Side-chain swaps in an antibody Fv modelled against an HTH cro/C1-type domain-containing protein

The starting design was an antibody Fv that sat across two helical stretches and a loop of its target, an HTH cro/C1-type domain-containing protein, possibly represented here by a single domain. All structures, and all gains, losses and ties, were computed rather than measured.

Target: MEDGKAYKMNLELIKKARIEKGDSLQKMVNLIEVLDKTKYYRRENGIINFKPEEIPLIAHILEIPLEKMFIKVSKKEIHCSK

Starting design: VH: QVQLKQSDAELVKPGASVKISCKASGYTFTWRFAHWVKQKPEQGLDWIGYIFIDISFTKYNEKFKDKVTLTADKSSSTASMHLNSLTSEDSAVYFCKRRLGTIEYWGQGTTLTVSS VL: DILMTQSHKFMSTSVGDRVSITCKASQDIEKLLAWYQQKPGRSPKVLIYSASNRETGVPDRFTGSGSGTDFTLTISNVQSEDLTDYFCQQSDDFPWTFGVGTKLELK

Predicted starting complex, target first:
């Protein structure tokens, strides 16, 4: 039962939702307060992971159901990242 | 004009509990985070934690997690801090603070005195 | 926790002088630093955010500079109302932490 399922953040949905709400990066970080523009940019673009405590805040602000914040990854994708 | 009004000063006995409130007025759309800060006389400031009012999501400084409980009532724009099992080490001025857009707002502070 | 060090608890100056208050972070915090002023019996007031940006209504004699670990608040043409407490705060990681403060006094 190891890693038959692995999940990553649905960064495309997050970015799409932000753009659809008309939120610039600066407007987004003003709403979040706990991330600055650079930290948010890095997360939204997959340079570094969102921390678990950030996920409920982002989901609520962008009106994304929490379960849609994640997508399942294939075993190939996991191996390639190593 | 945005204002954060905190509850009045408290004088309490050791072992008691207290609730300090912070009510926002003058903004209705974007007060989402309330941060709490402790200041002891002639000492620095300690960040206690925040509550994200929209969903009552909390983050605590580990130093305070067993002492403090943060709550909020969105309909009244009020955030509250509950302190339990008070000792003289809890005597301090407590502030709530909030950023609205790029402007930072602080409550006037609530003085808590724990005296035997 | 990120330690914020203000090396001088007290600094003496005269009205009209230029003074610089320093703050050092125990790790790289980029520019995620704010400077606060606090007068006795009052709540803190932010002067500078993001290391160098003045808050609305703050006189231009207050200047913030630095990045990484070393930060400076400079007050040019010190006024009598500036003779009070100043402290830094990092917002790079939780818990947010403050310097212990520097009290600016009349020489």

Numbering runs sequentially along each chain, not by an antibody scheme. Binder residues are marked VH or VL, and unmarked residues belong to the target. VH Phe33 (CDR-H1), VH Tyr50 (CDR-H2) and VL Phe94 (CDR-L3) gathered around Val34 in the target loop. The rest of CDR-H2 covered the helical face from Glu53 to Ile61, while VH Arg98 (CDR-H3) paired with Glu33. The VL loops formed salt bridges with Lys39, Arg42 and Lys51. Each candidate was made from, and compared with, the best design so far, called the template.

The first candidate was VH W31Q + VH F57W + VL K31T. Of the old residues, only VH Phe57 had steady contacts, with Glu53, Pro56 and Leu57. The swaps left the predicted hold on the target tighter, and this became the template. VH Trp57 kept the packing and added a hydrogen bond to the Glu53 backbone, which a phenyl ring cannot donate. That plausibly helped, although no swap was tested alone.

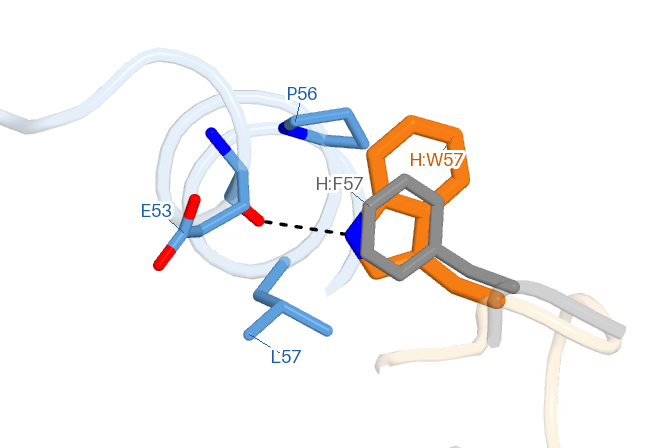
VH F57W beside Glu53, Pro56 and Leu57, with the old side chain gray, the new one orange and target residues blue. In every panel, a dashed line is a polar contact in that particular model; the text counts only contacts that most of the models share.

In VH R32L + VH F52W + VH K59S, VH Arg32 had grazed Glu33, VH Phe52 had rested on Leu57, His60 and Ile61, and VH Lys59 had paired with Glu53. Predicted affinity went down sharply. The complex could not be modelled reliably, so crowding by the indole and loss of the salt bridge were only possible causes.

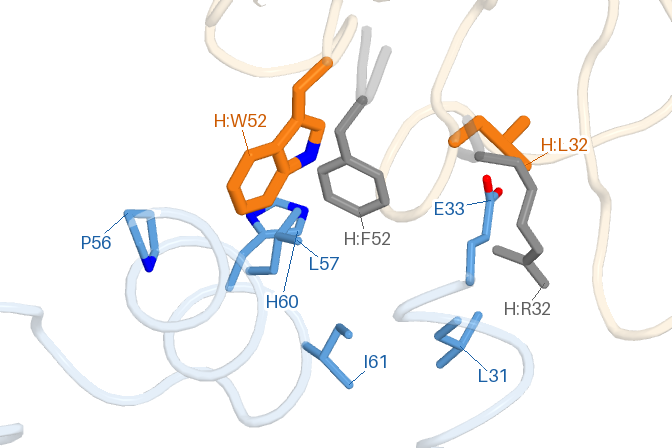
VH F52W + VH R32L near Glu33, Leu57, His60 and Ile61.

VH R32M + VH I55V + VL D92Y replaced the same arginine, an isoleucine lying on Pro56 and His60, and an aspartate bonded to both the backbone and side chain of Lys39. The result was predicted to be a much weaker binder. Its placement was uncertain, but tyrosine could not have supplied the charge that paired with Lys39.

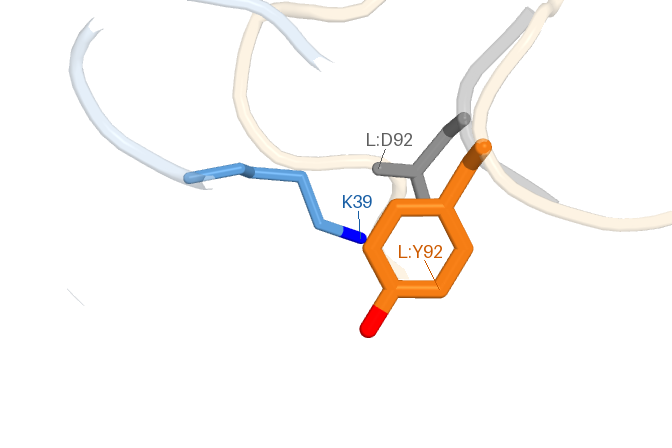
VL D92Y beside Lys39.

VH F33S + VH I55V + VL F94R changed that isoleucine again, along with VH Phe33, which spanned Ile32, Glu33, Val34 and Leu57, and VL Phe94, which touched Val34. The binder was expected to bind far less tightly. No dependable structure emerged, though polar side chains probably suited this nonpolar patch poorly.

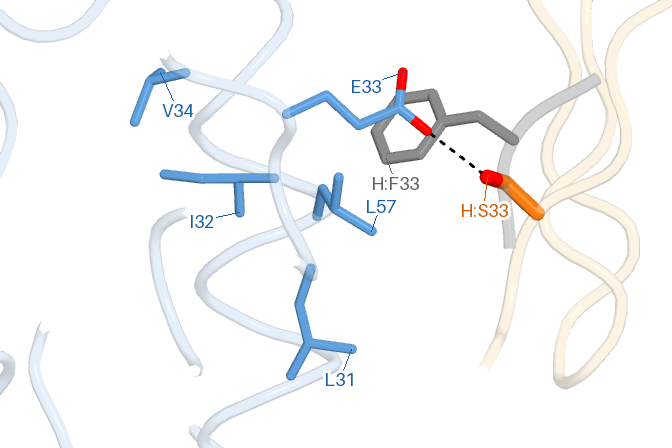
VH F33S near Ile32, Glu33, Val34 and Leu57.

VH F52L + VL D93L removed the ring on Leu57, His60 and Ile61 and a salt bridge to Lys51. The predicted hold was much looser. With the binding geometry unresolved, neither swap could be singled out.

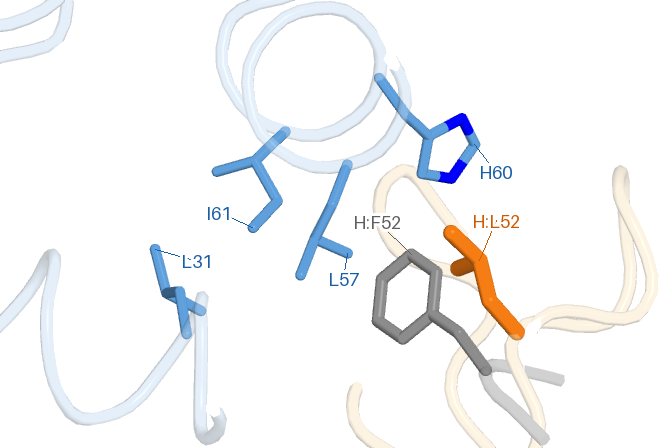
VH F52L near Leu57, His60 and Ile61.

VH R32G + VH F33I + VL L32F altered the CDR-H1 pair beside Glu33 and a CDR-L1 leucine that lay against Asp36 and Lys39. Computed affinity fell steeply. The model settled on no clear arrangement; a more flexible CDR-H1 lacking its ring was one possible reason.

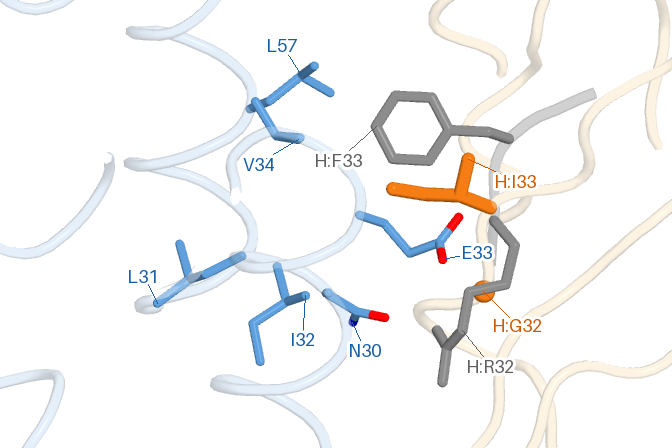
VH R32G + VH F33I near Ile32, Glu33, Val34 and Leu57.

VH W57L + VH R99K + VH E104T exchanged the tryptophan bonded to Glu53, a CDR-H3 arginine resting on Glu33 and a glutamate with no steady contact. This gave an about equally good predicted binder, and the template stayed. VH Leu57 only brushed the helix, while VH Lys99 gained a hydrogen bond to the Asn30 backbone, so a loss and a gain may have cancelled.

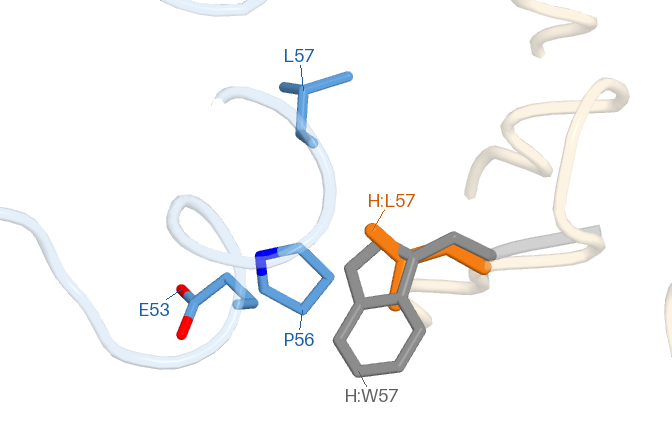
VH W57L beside Glu53, Pro56 and Leu57.

In VH Y50L + VH R99K + VL F94L, both aromatic residues had touched Val34, and the arginine had touched Glu33. The binder was expected to bind much more tightly, and all three swaps were carried forward. VH Leu50 still met Val34, VL Leu94 had no steady contact and VH Lys99 hardly reached Glu33. VH Trp57 gained Val34 and lost Pro56, the salt bridges to Arg42 and Lys51 disappeared, and VL Asp92 came near the like-charged Asp36. Smaller side chains may have let the target loop seat better, but the contacts did not readily explain so large a gain.

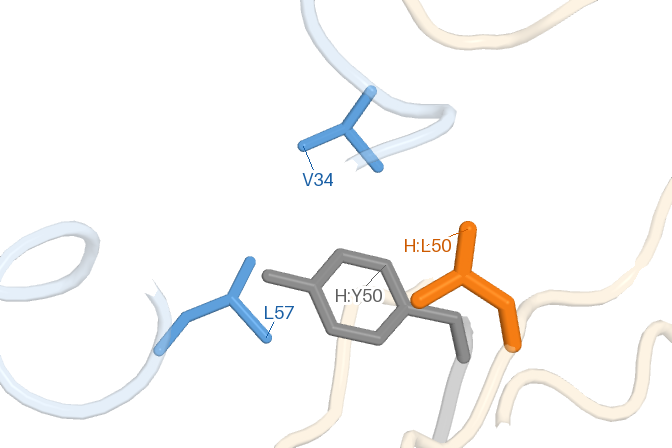
VH Y50L near Val34 and Leu57.

VH D54N + VL L32P changed a CDR-H2 aspartate hydrogen-bonded to His60 and the leucine on Asp36. The modelled hold became looser. VH Asn54 touched His60 without the bond, VL Pro32 scarcely reached Asp36, and VL Trp96 lost contact with Val34. Thinner contact from both chains was the likely cause.

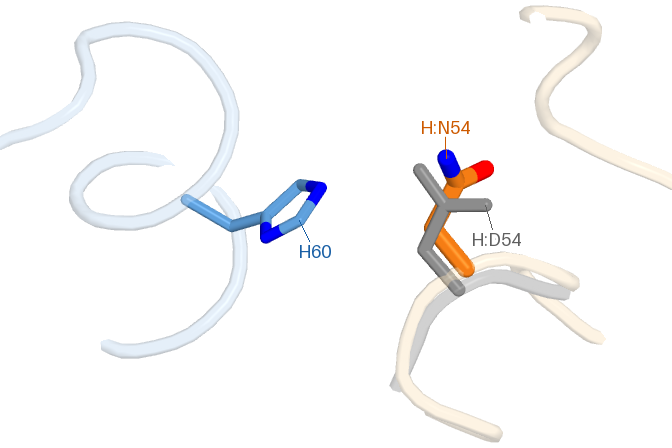
VH D54N beside His60.

VH D54Q + VL L32I + VL D92E revisited those positions and lengthened the aspartate paired with Lys39. Predicted affinity went down. The VL contacts persisted, whereas VH Gln54 made no hydrogen bond to His60, a loss that may have contributed.

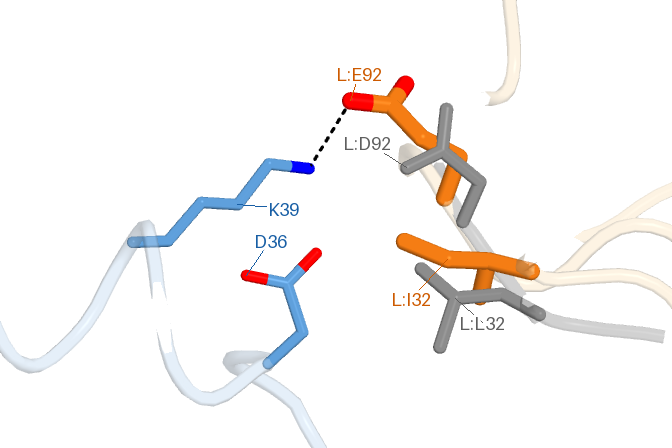
VL D92E + VL L32I beside Asp36 and Lys39.

VH D54E + VH W57F + VH K99R replaced the partner of His60, the tryptophan on Val34, Glu53 and Leu57, and the lysine skimming Glu33. A much weaker binder was predicted. VH Glu54 kept the hydrogen bond and VH Arg99 formed a salt bridge with Glu33, but VH Phe57 lost Val34 and the backbone bond. VH Lys59 also approached the like-charged Lys51, and VL Asp93 took over the Lys39 salt bridge from VL Asp92. The added charge pair apparently could not offset these disturbances.

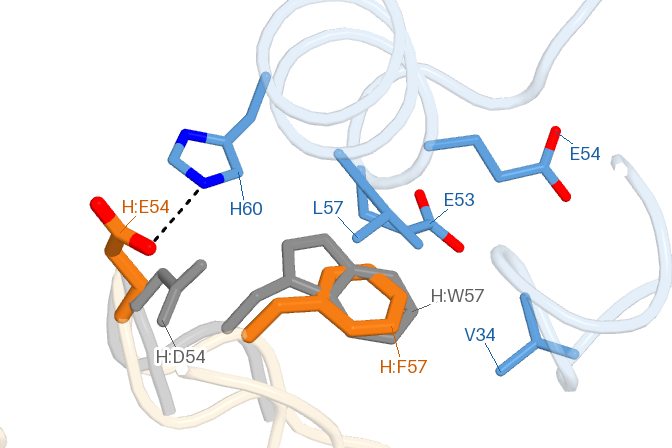
VH W57F + VH D54E near Val34, Glu53, Leu57 and His60.

VH Q31N + VH W57F + VH K99R repeated two of those swaps and shortened VH Gln31, which by then lay against Glu33. The binder was expected to bind far less tightly. It could not be placed with confidence, but the repeated result cast suspicion on the shared swaps.

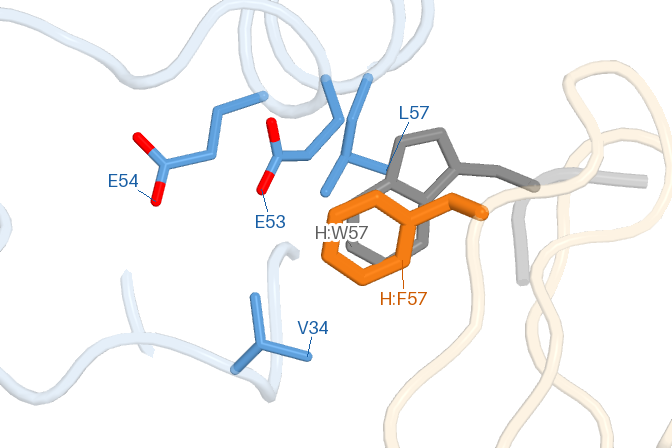
VH W57F near Val34, Glu53 and Leu57.

VH H35N + VH D54L changed residues hydrogen-bonded to Glu33 and His60, respectively. The predicted hold loosened greatly. VH Asn35 preserved its bond, while VH Leu54 could only pack against His60. A nonpolar group probably fitted poorly there, though the contacts changed little for such a drop.

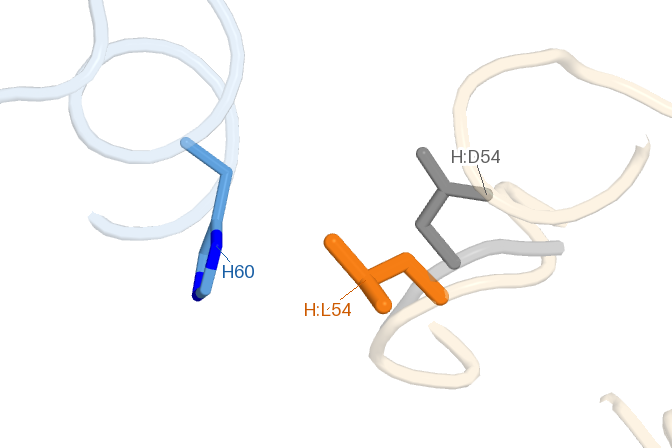
VH D54L beside His60.

VH F33L + VH F52Y + VL D92L altered both rings flanking Leu57 and the aspartate on Lys39. Computed affinity dropped sharply. No trustworthy complex was obtained; lost ring packing and a lost charge pair were both plausible causes.

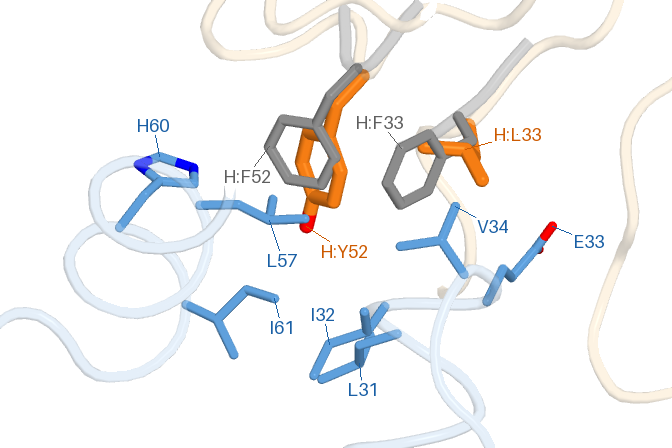
VH F33L + VH F52Y near Ile32, Val34, Leu57 and His60.

VH F33Y + VH F52L + VH W57F changed three aromatic residues that all touched Leu57. This was predicted to be a far weaker binder. Its orientation was undetermined, perhaps because so much of the hydrophobic contact was reshaped at once.

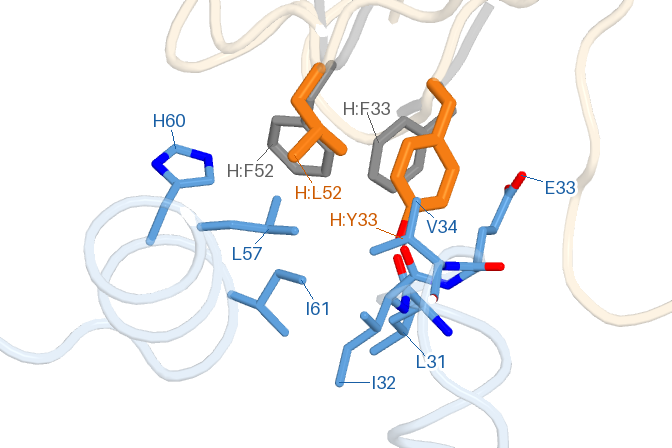
VH F33Y + VH F52L, laid onto the earlier design's pose, near Ile32, Val34, Leu57 and His60.

VH F52L + VH K59V removed the ring on Leu57, His60 and Ile61 and the lysine paired with Glu53. The binder was expected to bind much less tightly. VH Leu52 only grazed the helix, VH Val59 made no steady contact and VH Asp54 parted from His60. CDR-H2 seemed to have lost its grip at both ends of this surface.

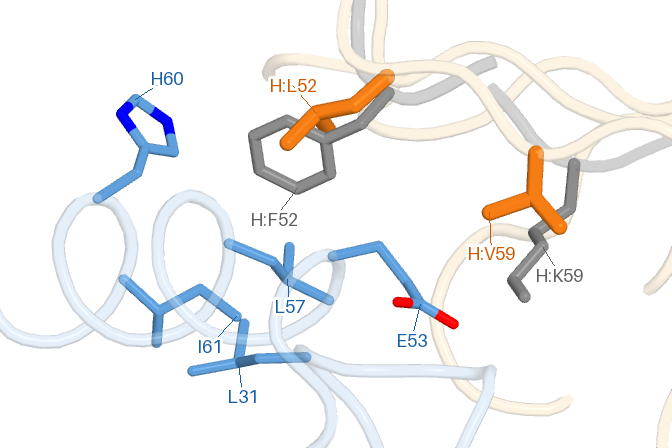
VH F52L + VH K59V near Glu53, Leu57, His60 and Ile61.

VH F52H + VL E30S replaced the same ring and a CDR-L1 glutamate that no longer had a steady partner. The predicted hold was tighter, and this became the template. VH His52 touched Leu57 and His60 only lightly, VL Ser30 made no steady contact, and VH Asp54 again left His60. However, VH Gln31 gained hydrogen bonds to Glu33 and the Asn30 backbone. These bonds, or less negative charge near Asp36, may have outweighed the losses, so the His60 bond appeared dispensable in this setting.

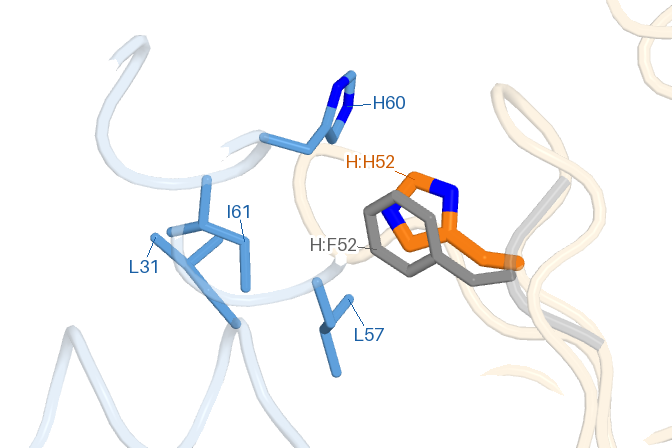
VH F52H near Leu31, Leu57, His60 and Ile61.

VH W57F + VL L32V trimmed the tryptophan bonded to Glu53 and the leucine on Asp36. Predicted affinity went down steeply. VH Phe57 kept the packing without the backbone bond, VL Val32 hardly met Asp36, and VH Gln31 lost its bond to Glu33 while gaining contact with Leu31. The lost hydrogen bonds probably contributed.

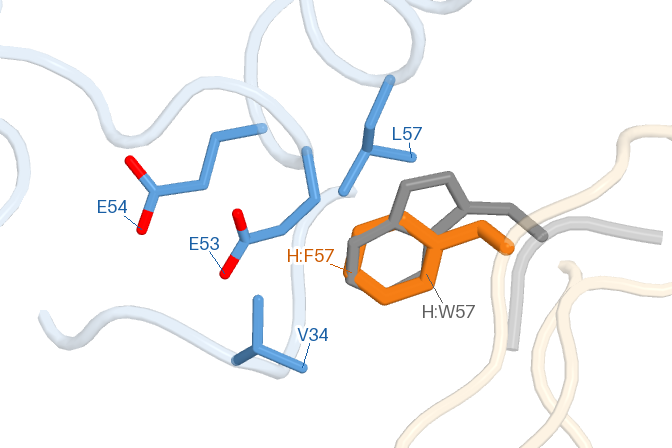
VH W57F near Val34, Glu53 and Leu57.

The best design overall was thus the candidate made by VH F52H + VL E30S. It carried VH W31Q + Y50L + F52H + F57W + R99K and VL E30S + K31T + F94L, had a confidently modelled interface, and was predicted to bind far better than the start.

Final design: VH: QVQLKQSDAELVKPGASVKISCKASGYTFTQRFAHWVKQKPEQGLDWIGLIHIDISWTKYNEKFKDKVTLTADKSSSTASMHLNSLTSEDSAVYFCKRKLGTIEYWGQGTTLTVSS VL: DILMTQSHKFMSTSVGDRVSITCKASQDISTLLAWYQQKPGRSPKVLIYSASNRETGVPDRFTGSGSGTDFTLTISNVQSEDLTDYFCQQSDDLPWTFGVGTKLELK

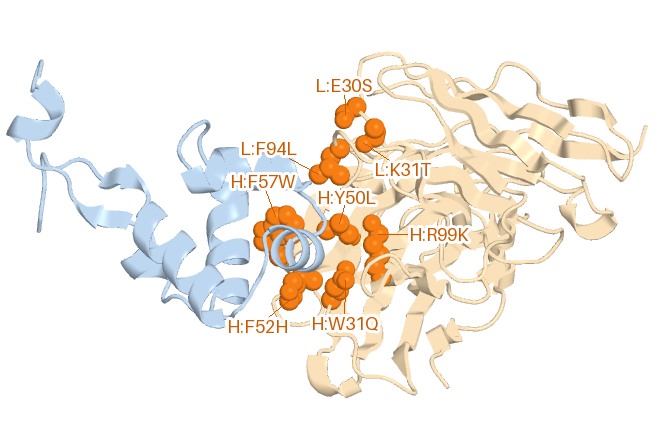
The final complex, with the target pale blue, the binder pale orange and side chains that differ from the start as orange spheres.

Because swaps always came in groups, the preferences at single positions remained inferences. The predictions favored a hydrophobic cover over Ile32, Val34 and Leu57, built from VH Phe33, VH Ile55 and VH Trp57, with leucines at VH 50 and VL 94 and VL Trp96 alongside. They favored hydrogen-bond donors around it: VH Gln31 and VH His35 for Glu33, VH Gln31 for the Asn30 backbone, and VH Trp57 for the Glu53 backbone. Complementary charges completed the site, with VH Lys59 on Glu53 and VL Asp92 on Lys39, while VL Leu32 lay against Asp36.

The predictions disfavored every candidate that replaced VH Arg32, VH Phe33, VH Asp54, VH Lys59, VL Leu32 or VL Asp92. The same held for putting leucine, tyrosine or tryptophan at VH 52, where histidine was accepted, and for returning to phenylalanine at VH 57, although leucine there was tolerated in one combination. Overall, they favored well-fitted packing and hydrogen bonds around the Glu33–Val34 loop over simply adding bulk or salt bridges.